Residue replacements in an antibody Fv against an Enterococcus HicA toxin

The starting design was an antibody Fv modelled on a type II toxin-antitoxin system HicA family toxin from Enterococcus. Its heavy chain lay along an acidic helix, and both chains met over a neighboring loop. Nothing was measured experimentally: all structures and binding effects were computational predictions.

Target: MVKNDKLYDKIKRSPNNTSFIDLKKLLEYYGFIVKNRTGGSHYTVTHPKIDFPIKPLAKHSPVKRPYVKDFLNWIDEVKED

Starting design: VH: QVQLTESGPGLVAPSQSLSITCTVSGFSLTTSSVHWVRQPPGKGLEWLVVIYSDDTKYYNSALKSRLSISKDNSKSQVFLKMNSLQTDDTAMYYCARIGRNYYWGQGTTLTVSS VL: DIELTQSPATLSVTPGDSVSLSCRASQSILDRLHWYQQKSHESPRLLIKYASELLSGIPSRFSGSGSGTDFTLSINSVETEDFGMYFCQQSLQYPLTFGGGTKLEIK

This is the structural model for those sequences.
């Protein structure tokens, strides 16, 4: 079942209008770990099986476009597997 | 099976430019990133650059002014260019895929000598 | 940039000895530390990911430990095929950086 292809496509079409909640949901679906390390408004994004650098993610909607692009690139690598 | 193969000029003179090609198979440049790493003779490894599927790039800041990277998705090729070569740019140059598994090419030697 | 310091620079041992190689990071890198073996005229070979995860096909005499800033690669009962260079590498952030290496050589 490919239900999250719709969320992926939505985000890819409109990266400037991506909510934190939608991006977190998509990342977690592909096995990323999105954790609040310090209790503040910033999260860290890691993947347990693929060696991506740790990237911060602010709890902020819309998510800034460069972050969305980076995470979509990482999701693309996970999807190929 | 994933493969990466580097090819380059071997010997160049100082102040000239380098162009090295990484040819990949077993994965697509439209979804996957490629890294470049070099190793001077008898020394450790130095990471140079990564290019992502959407052409987003991250450079080693120490070399950024002299490096550029590009790719041709249809040819499955990634191109590394370096300007203003010096003798201390002499090294083995590797391309690599870093993901669930790590794949390294066999490397291509660059010698910068007059 | 995150600096990785490996020690010792050289380890001279007899086959059958057990050894430990050290890698220290200039700041915490959590478990984002990987170990490579490199033999003469070959590409680096990944042995261990995430400080302690042994890759498929790597002999069980290799193990890794540590987190934060201090990491160790251990080889229990060194075999002749184990001689060569060993590098650590961090993947916490760009630029990716490598340690200077430890040469494991026959005594």
């Amino acid at each position: 079942m490919v239900k999250n292809d719709k969320l992926y496509d939505k985000i890819k079409r409109s990266p400037n209008n991506t909510s934190f909640i939608d991006l977190k949901k998509l990342l977690e679906y592909y096995g990323f770990i999105v954790k609040n390390r310090t209790g503040g408004s910033h999260y860290t994004v890691t993947h347990p099986k693929i060696d991506f650098p740790i990237k911060p993610l602010a709890k902020h909607s819309p998510v800034k476009r460069p972050y969305v692009k980076d995470f979509l690139n990482w999701i693309d690598e996970v999807k190929e597997d | 099976q994933v493969q990466l193969t580097e090819s380059g000029p071997g010997l160049v003179a100082p102040s000239q430019s380098l162009s090295i090609t990484c040819t990949v198979s077993g994965f697509s440049l439209t979804t996957s990133s490629v890294h470049w790493v070099r190793q001077p003779p008898g020394k450790g490894l130095e990471w140079l650059v990564v290019i992502y599927s959407d052409d987003t790039k991250y450079y080693n800041s120490a070399l950024k002014s002299r490096l550029s990277i590009s790719k041709d998705n249809s040819k499955s090729q990634v191109f590394l260019k370096m300007n203003s070569l010096q003798t201390d740019d002499t090294a083995m140059y590797y391309c690599a895929r870093i993901g669930r598994n790590y794949y390294w090419g066999q490397g291509t030697t660059l010698t910068v000598s007059s | 940039d995150i600096e990785l310091t490996q020690s010792p620079a050289t380890l001279s041992v007899t086959p059958g000895d057990s050894v430990s190689l050290s890698c220290r990071a200039s700041q915490s890198i959590l478990d984002r530390l990987h170990w490579y073996q490199q033999k003469s005229h070959e590409s680096p070979r990944l042995l261990i990911k995430y400080a302690s995860e042994l890759l498929s096909g790597i002999p069980s005499r290799f193990s890794g430990s540590g987190s934060g800033t201090d990491f160790t690669l251990s080889i229990n009962s060194v075999e002749t095929e184990d001689f060569g260079m060993y590098f650590c590498q961090q993947s916490l952030q760009y630029p990716l950086t490598f340690g200077g290496g430890t040469k494991l050589e026959i005594k």

Numbering is sequential along each chain, and residues not marked heavy or light belong to the target. The heavy chain touched K69, D70, N73, W74, E77 and E80 on the helix, and D81 just beyond it. In the loop, D51 was surrounded by heavy Y102 and light R32, H34, Y50 and S91. Each candidate was built on, and compared with, the working design, meaning the best so far.

The first candidate was heavy Y102K with light L30F. Heavy Y102 in CDR-H3 lay against D51 and hydrogen-bonded to it, while light L30 grazed I54. The pair was predicted to be strongly deleterious and was dropped. No reliable complex emerged. Lysine complements aspartate in charge, but may have been a poor substitute for the ring.

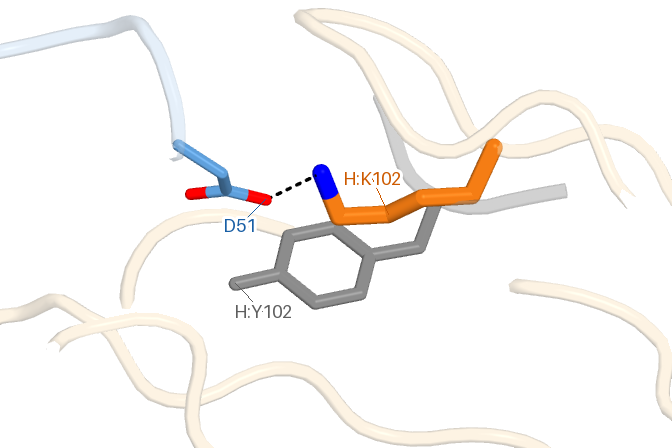
Heavy Y102K near D51, with the old side chain gray, the new one orange and target residues blue. The close-ups each come from a single predicted structure, whose polar contacts are dashed; the description keeps to bonds found in a majority of the models.

Heavy S28D/Y102I changed the same tyrosine and a CDR-H1 serine that skimmed E80. This candidate was predicted to bind far worse, and its placement was uncertain. Isoleucine cannot hydrogen-bond through its side chain, and the added aspartate may have been repelled by the acidic helix.

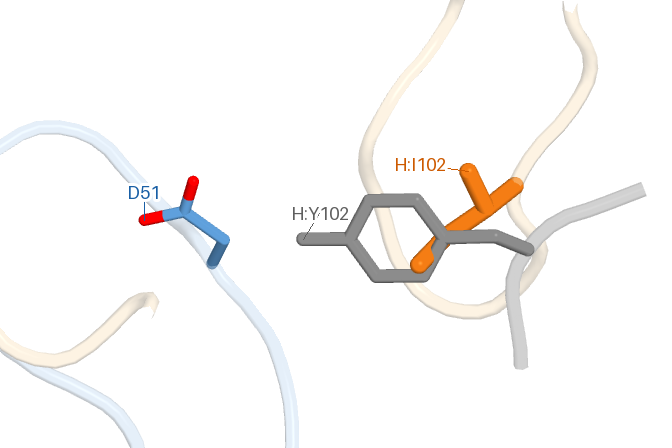
Heavy Y102I near D51.

Heavy G99L/Y102H again replaced the D51 partner, along with a glycine at the fringe of K49, I50 and D51. The result was predicted to be neutral, so the working design stayed. Heavy L99 formed a backbone hydrogen bond with D51 and rested against F52, while heavy H102 hardly reached D51. A gain may have offset a loss.

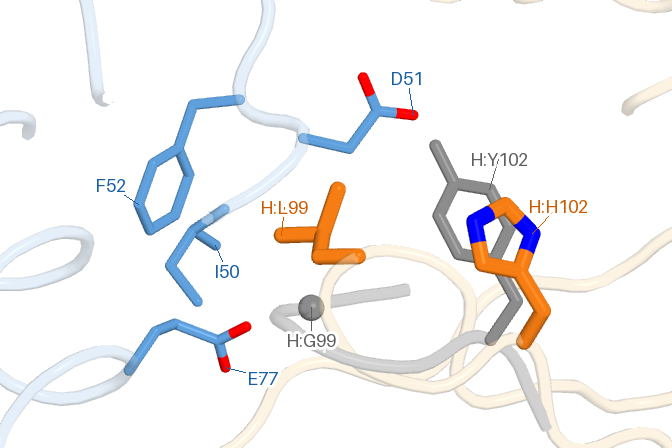
Heavy G99L/Y102H with I50, D51, F52 and E77.

Next came heavy S33H with light K49W. Heavy S33 hydrogen-bonded to E77 through both backbone and side chain, and light K49, in the framework, brushed the target's K49. The combination was computed to be highly unfavorable. Without a dependable model of the complex, neither new ring could be singled out.

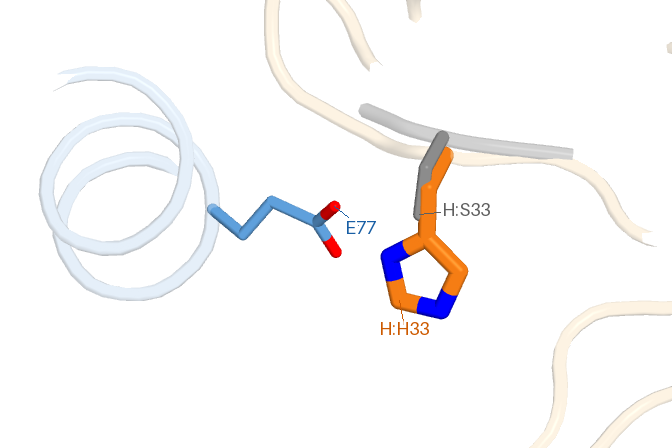
Heavy S33H near E77, laid onto the earlier design's pose.

Heavy Y58F with light R32P altered both chains. Heavy Y58 hydrogen-bonded to D70, while light R32 made a salt bridge with D51, bonded to the F52 backbone and touched I54. These replacements were expected to reduce affinity sharply, and no trustworthy binding mode was found. Neither new side chain could supply the old polar bonds, and proline may also have distorted CDR-L1.

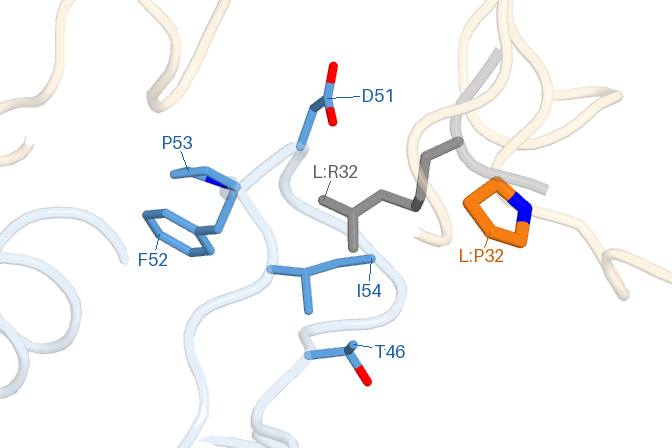
Light R32P with T46, D51, F52, P53 and I54.

Heavy G99R with light H34F replaced the glycine beside the target loop and a histidine hydrogen-bonded to D51. The candidate was predicted to bind worse and was set aside. Heavy R99 bonded to the D51 backbone and lay against F52 and P53, and heavy R100 reached the E77 backbone. Light F34 still touched D51 but without a hydrogen bond, and leaving that carboxylate beside a nonpolar ring plausibly outweighed the gains.

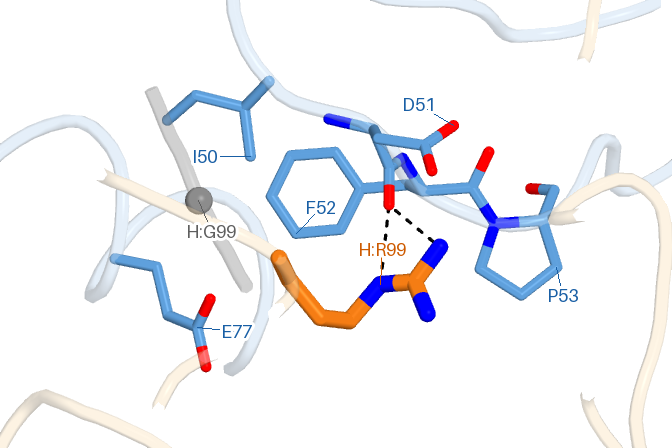
Heavy G99R with I50, D51, F52, P53 and E77.

Heavy S32T/Y58F changed a serine in marginal contact with E77 and E80, and the tyrosine bonded to D70. It was predicted to be severely deleterious, with no reliable docking. Both candidates carrying heavy Y58F had fared badly, suggesting that the hydroxyl mattered here, although it was never removed alone.

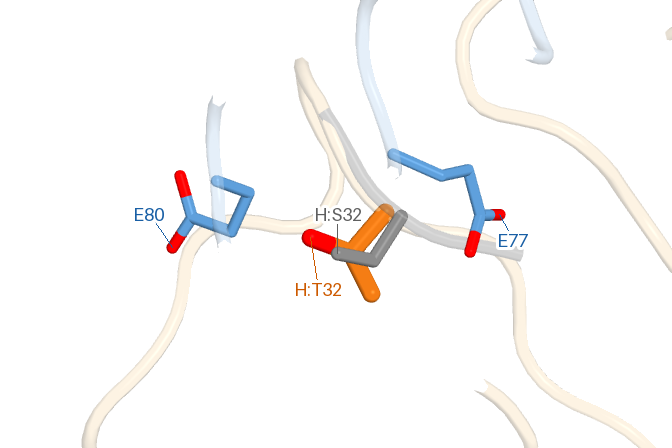
Heavy S32T near E77 and E80.

Heavy S33R/T56S replaced the serine bonded to E77 and a CDR-H2 threonine that grazed K69, D70 and N73. The pair was predicted to be beneficial and became the working design. Heavy R33 spanned helix and loop, forming a salt bridge with E77, lying against F52 and bonding to the D51 backbone. Heavy I98 and G99 also engaged D51, and light R32 bonded to the H47 backbone, although heavy Y52 and S53 lost contacts with N73. With heavy S56 only skimming D70, the arginine was the likelier contributor.

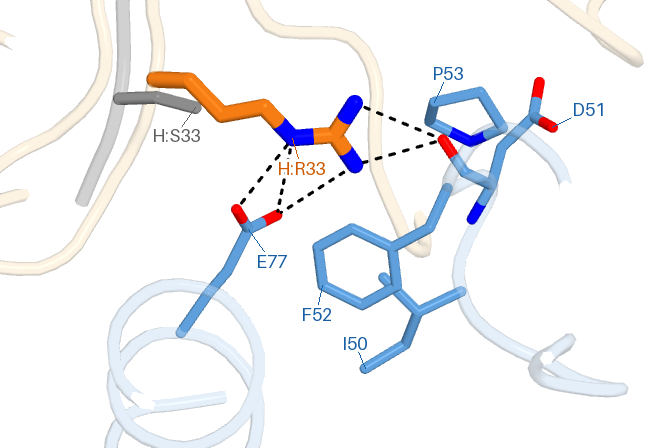
Heavy S33R with I50, D51, F52, P53 and E77.

Heavy S32R with light Q93I changed residues that made only glancing contact, with E77 and P53 respectively. This candidate was expected to enhance affinity greatly, and both replacements were carried forward. Heavy R32 lay along E77 and E80 and formed a salt bridge with D81, while heavy R97 lost its own bridge to D81. Light I93 merely brushed I54. A long cation fitting the acidic end of the helix was the more plausible explanation, though it was not tested separately.

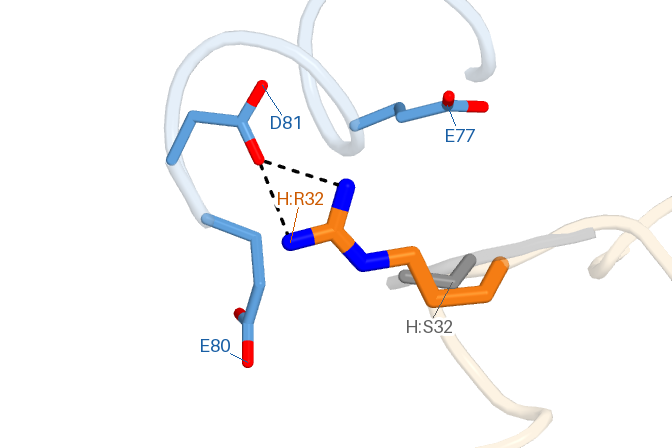
Heavy S32R with E77, E80 and D81.

In heavy T31Y/R100D, the outgoing threonine touched E80, and the arginine touched I50 and paired with D81. The change was computed to be very unfavorable and was not kept. Heavy Y31 retained the E80 contact, but heavy D100 put a negative charge beside D81, and heavy Y102 no longer rested against D51. Trading attraction for repulsion was the likely cost.

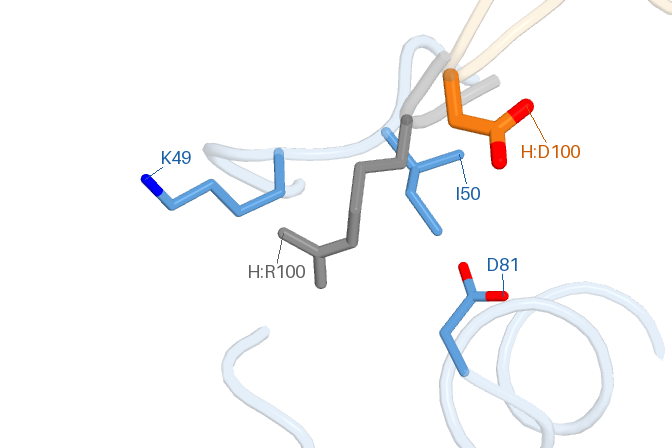
Heavy R100D with K49, I50 and D81.

Heavy T31Y/R32K combined the same replacement beside E80 with a change to the arginine contacting E77, E80 and D81. It was predicted to bind better and became the working design. Heavy Y31 lay against E80, heavy K32 kept the E77 contact and D81 salt bridge, and heavy R100 settled closer to D81. The ring may have covered E80 better while lysine preserved the charge. The result also pointed to heavy R100D as the preceding candidate's problem.

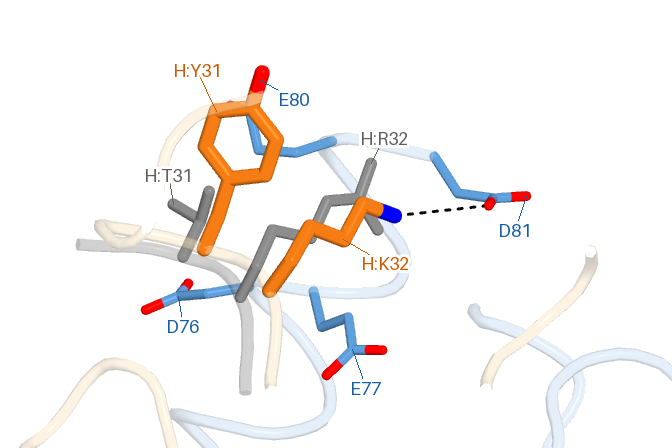
Heavy T31Y/R32K with D76, E77, E80 and D81.

Heavy R33K/D54W replaced the arginine linking D51, F52 and E77, and a CDR-H2 aspartate that paired with K69 and touched N73 but sat near the like-charged D70. Binding was predicted to be much worse, and the complex could not be placed with confidence. Lysine may have lacked arginine's reach and branched hydrogen bonding, or tryptophan may have been too bulky.

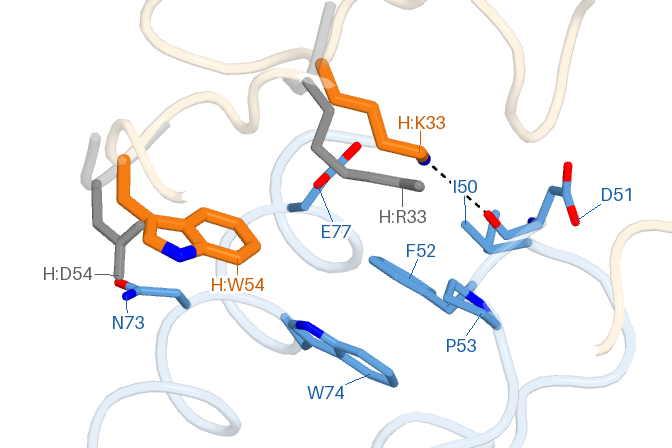
Heavy R33K/D54W with I50, D51, F52, P53, N73, W74 and E77.

Heavy R33H with light S91R changed that arginine again, plus a serine hydrogen-bonded to D51. This was expected to reduce affinity greatly and gave no dependable structure. Histidine is shorter and mostly uncharged, and a new arginine may have overcrowded the surroundings of D51.

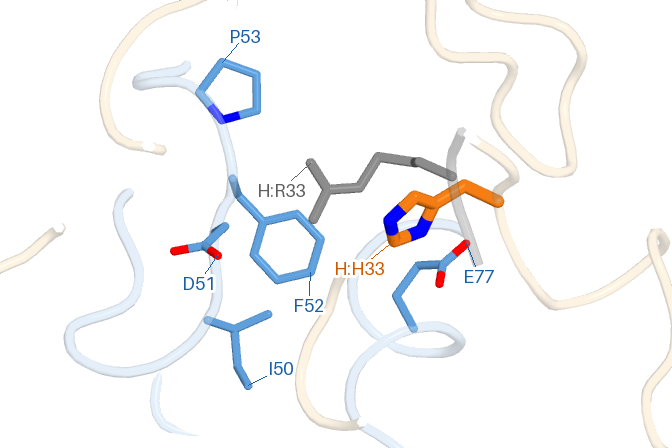
Heavy R33H with I50, D51, F52, P53 and E77.

Heavy Y31A with light Y94E replaced tyrosines resting on E80 and P53 respectively. The pair was predicted to be strongly deleterious. Both contacts persisted, but light Y50 lost its bonds to the H47 and I50 backbones. The new side chains probably covered less surface, and glutamate added negative charge near an acidic site.

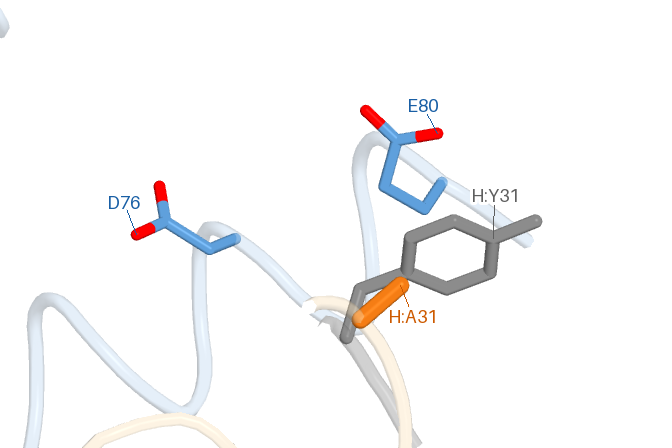
Heavy Y31A near D76 and E80.

Heavy D54R/I98F changed the aspartate paired with K69 and an isoleucine lying against D51. The effect was predicted to be neutral, leaving the working design in place. Heavy R54 formed a salt bridge with D76, bonded to Y8 and N73 and touched L72, but approached the positive K12. Heavy F98 scarcely met D51, and the light chain lost contacts with H47 and P48. Gains on the helix apparently balanced losses on the loop.

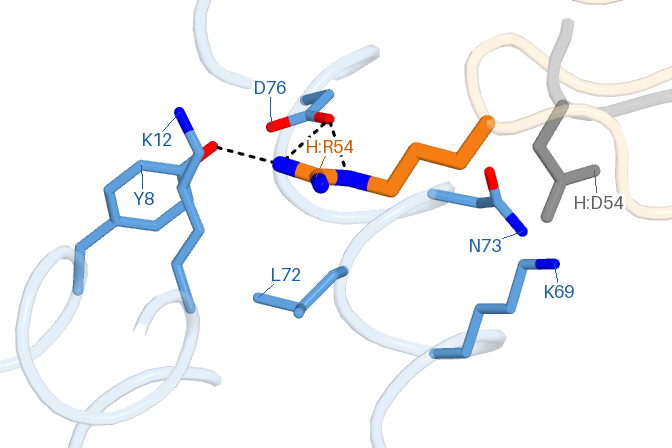
Heavy D54R with Y8, K12, K69, L72, N73 and D76.

Heavy Y31H with light R32K replaced the ring on E80 and an arginine now bonded to the H47 backbone. The candidate was predicted to bind about equally well and was not adopted. Heavy H31 still lay against E80, while light K32 paired with D51 and bonded to the F52 backbone. Keeping a ring and a cation seemed sufficient.

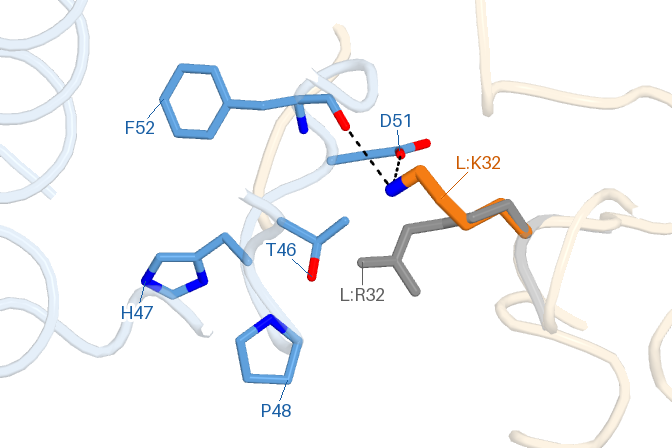
Light R32K with T46, H47, P48, D51 and F52.

Light I93T/Y94D altered CDR-L3, where the isoleucine grazed I54 and the tyrosine covered P53. It was computed to be highly unfavorable. Light T93 remained peripheral and light D94 still touched P53, but heavy I98 lost D51 and light Y50 lost H47 and P48. As with glutamate earlier, an acid probably made a poor partner for the proline ring.

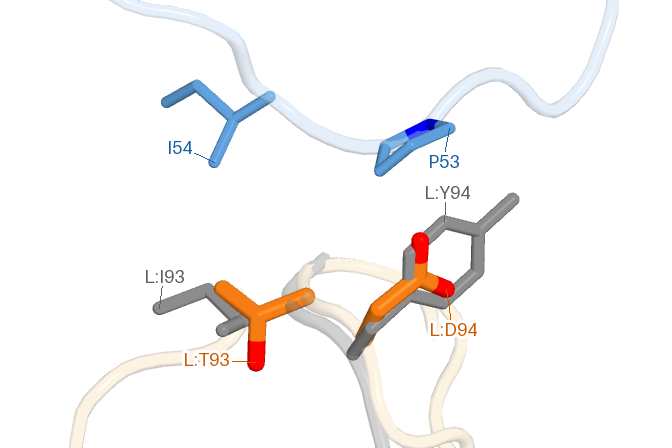
Light I93T/Y94D with P53 and I54.

Heavy I98H with light L92K replaced the isoleucine against D51 and a leucine that held I54 through nonpolar contact and a backbone hydrogen bond. The candidate was predicted to bind far worse and was dropped. Light K92 kept both interactions, but heavy H98 left D51 and only brushed E77. Heavy G99 lost its D51 bond and heavy Y52 its W74 contact, so a loosened heavy chain may have been responsible.

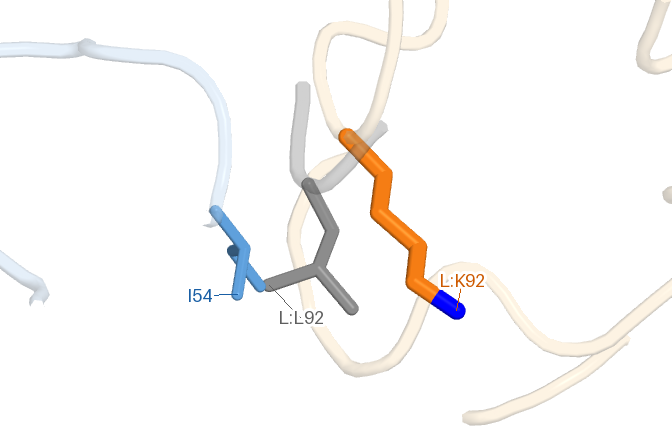
Light L92K near I54.

The best design overall carried heavy T31Y/S32K/S33R/T56S and light Q93I. It was predicted to bind far better than the start, with a confidently modelled interface.

Final design: VH: QVQLTESGPGLVAPSQSLSITCTVSGFSLTYKRVHWVRQPPGKGLEWLVVIYSDDSKYYNSALKSRLSISKDNSKSQVFLKMNSLQTDDTAMYYCARIGRNYYWGQGTTLTVSS VL: DIELTQSPATLSVTPGDSVSLSCRASQSILDRLHWYQQKSHESPRLLIKYASELLSGIPSRFSGSGSGTDFTLSINSVETEDFGMYFCQQSLIYPLTFGGGTKLEIK

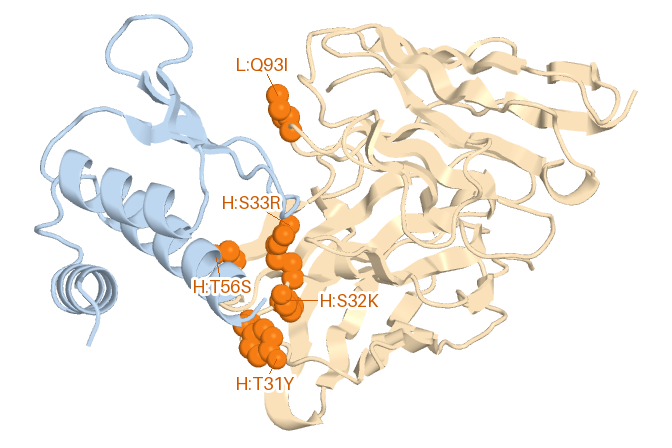
The final complex, with the target pale blue, the binder pale orange and side chains that differ from the start as orange spheres.

The predictions favored long cations facing the acidic end of the helix: arginine at heavy 33 to link E77 with the loop, and lysine or arginine at heavy 32, alongside heavy R100, for D81. A ring suited heavy 31 over E80. Around D51, they favored keeping the hydrogen-bond donors heavy Y102 and light H34 and S91, with heavy I98 alongside and light Y50 holding the loop backbone. Light 32 accepted either cation, while light Y94 and L92 supplied nonpolar cover for P53 and I54. The changes to avoid were acids at heavy 100 or light 94, loss of heavy R33 or the heavy Y58 hydroxyl, and nonpolar replacements for the D51 donors. Since every replacement came paired with another, these individual preferences remained inferences.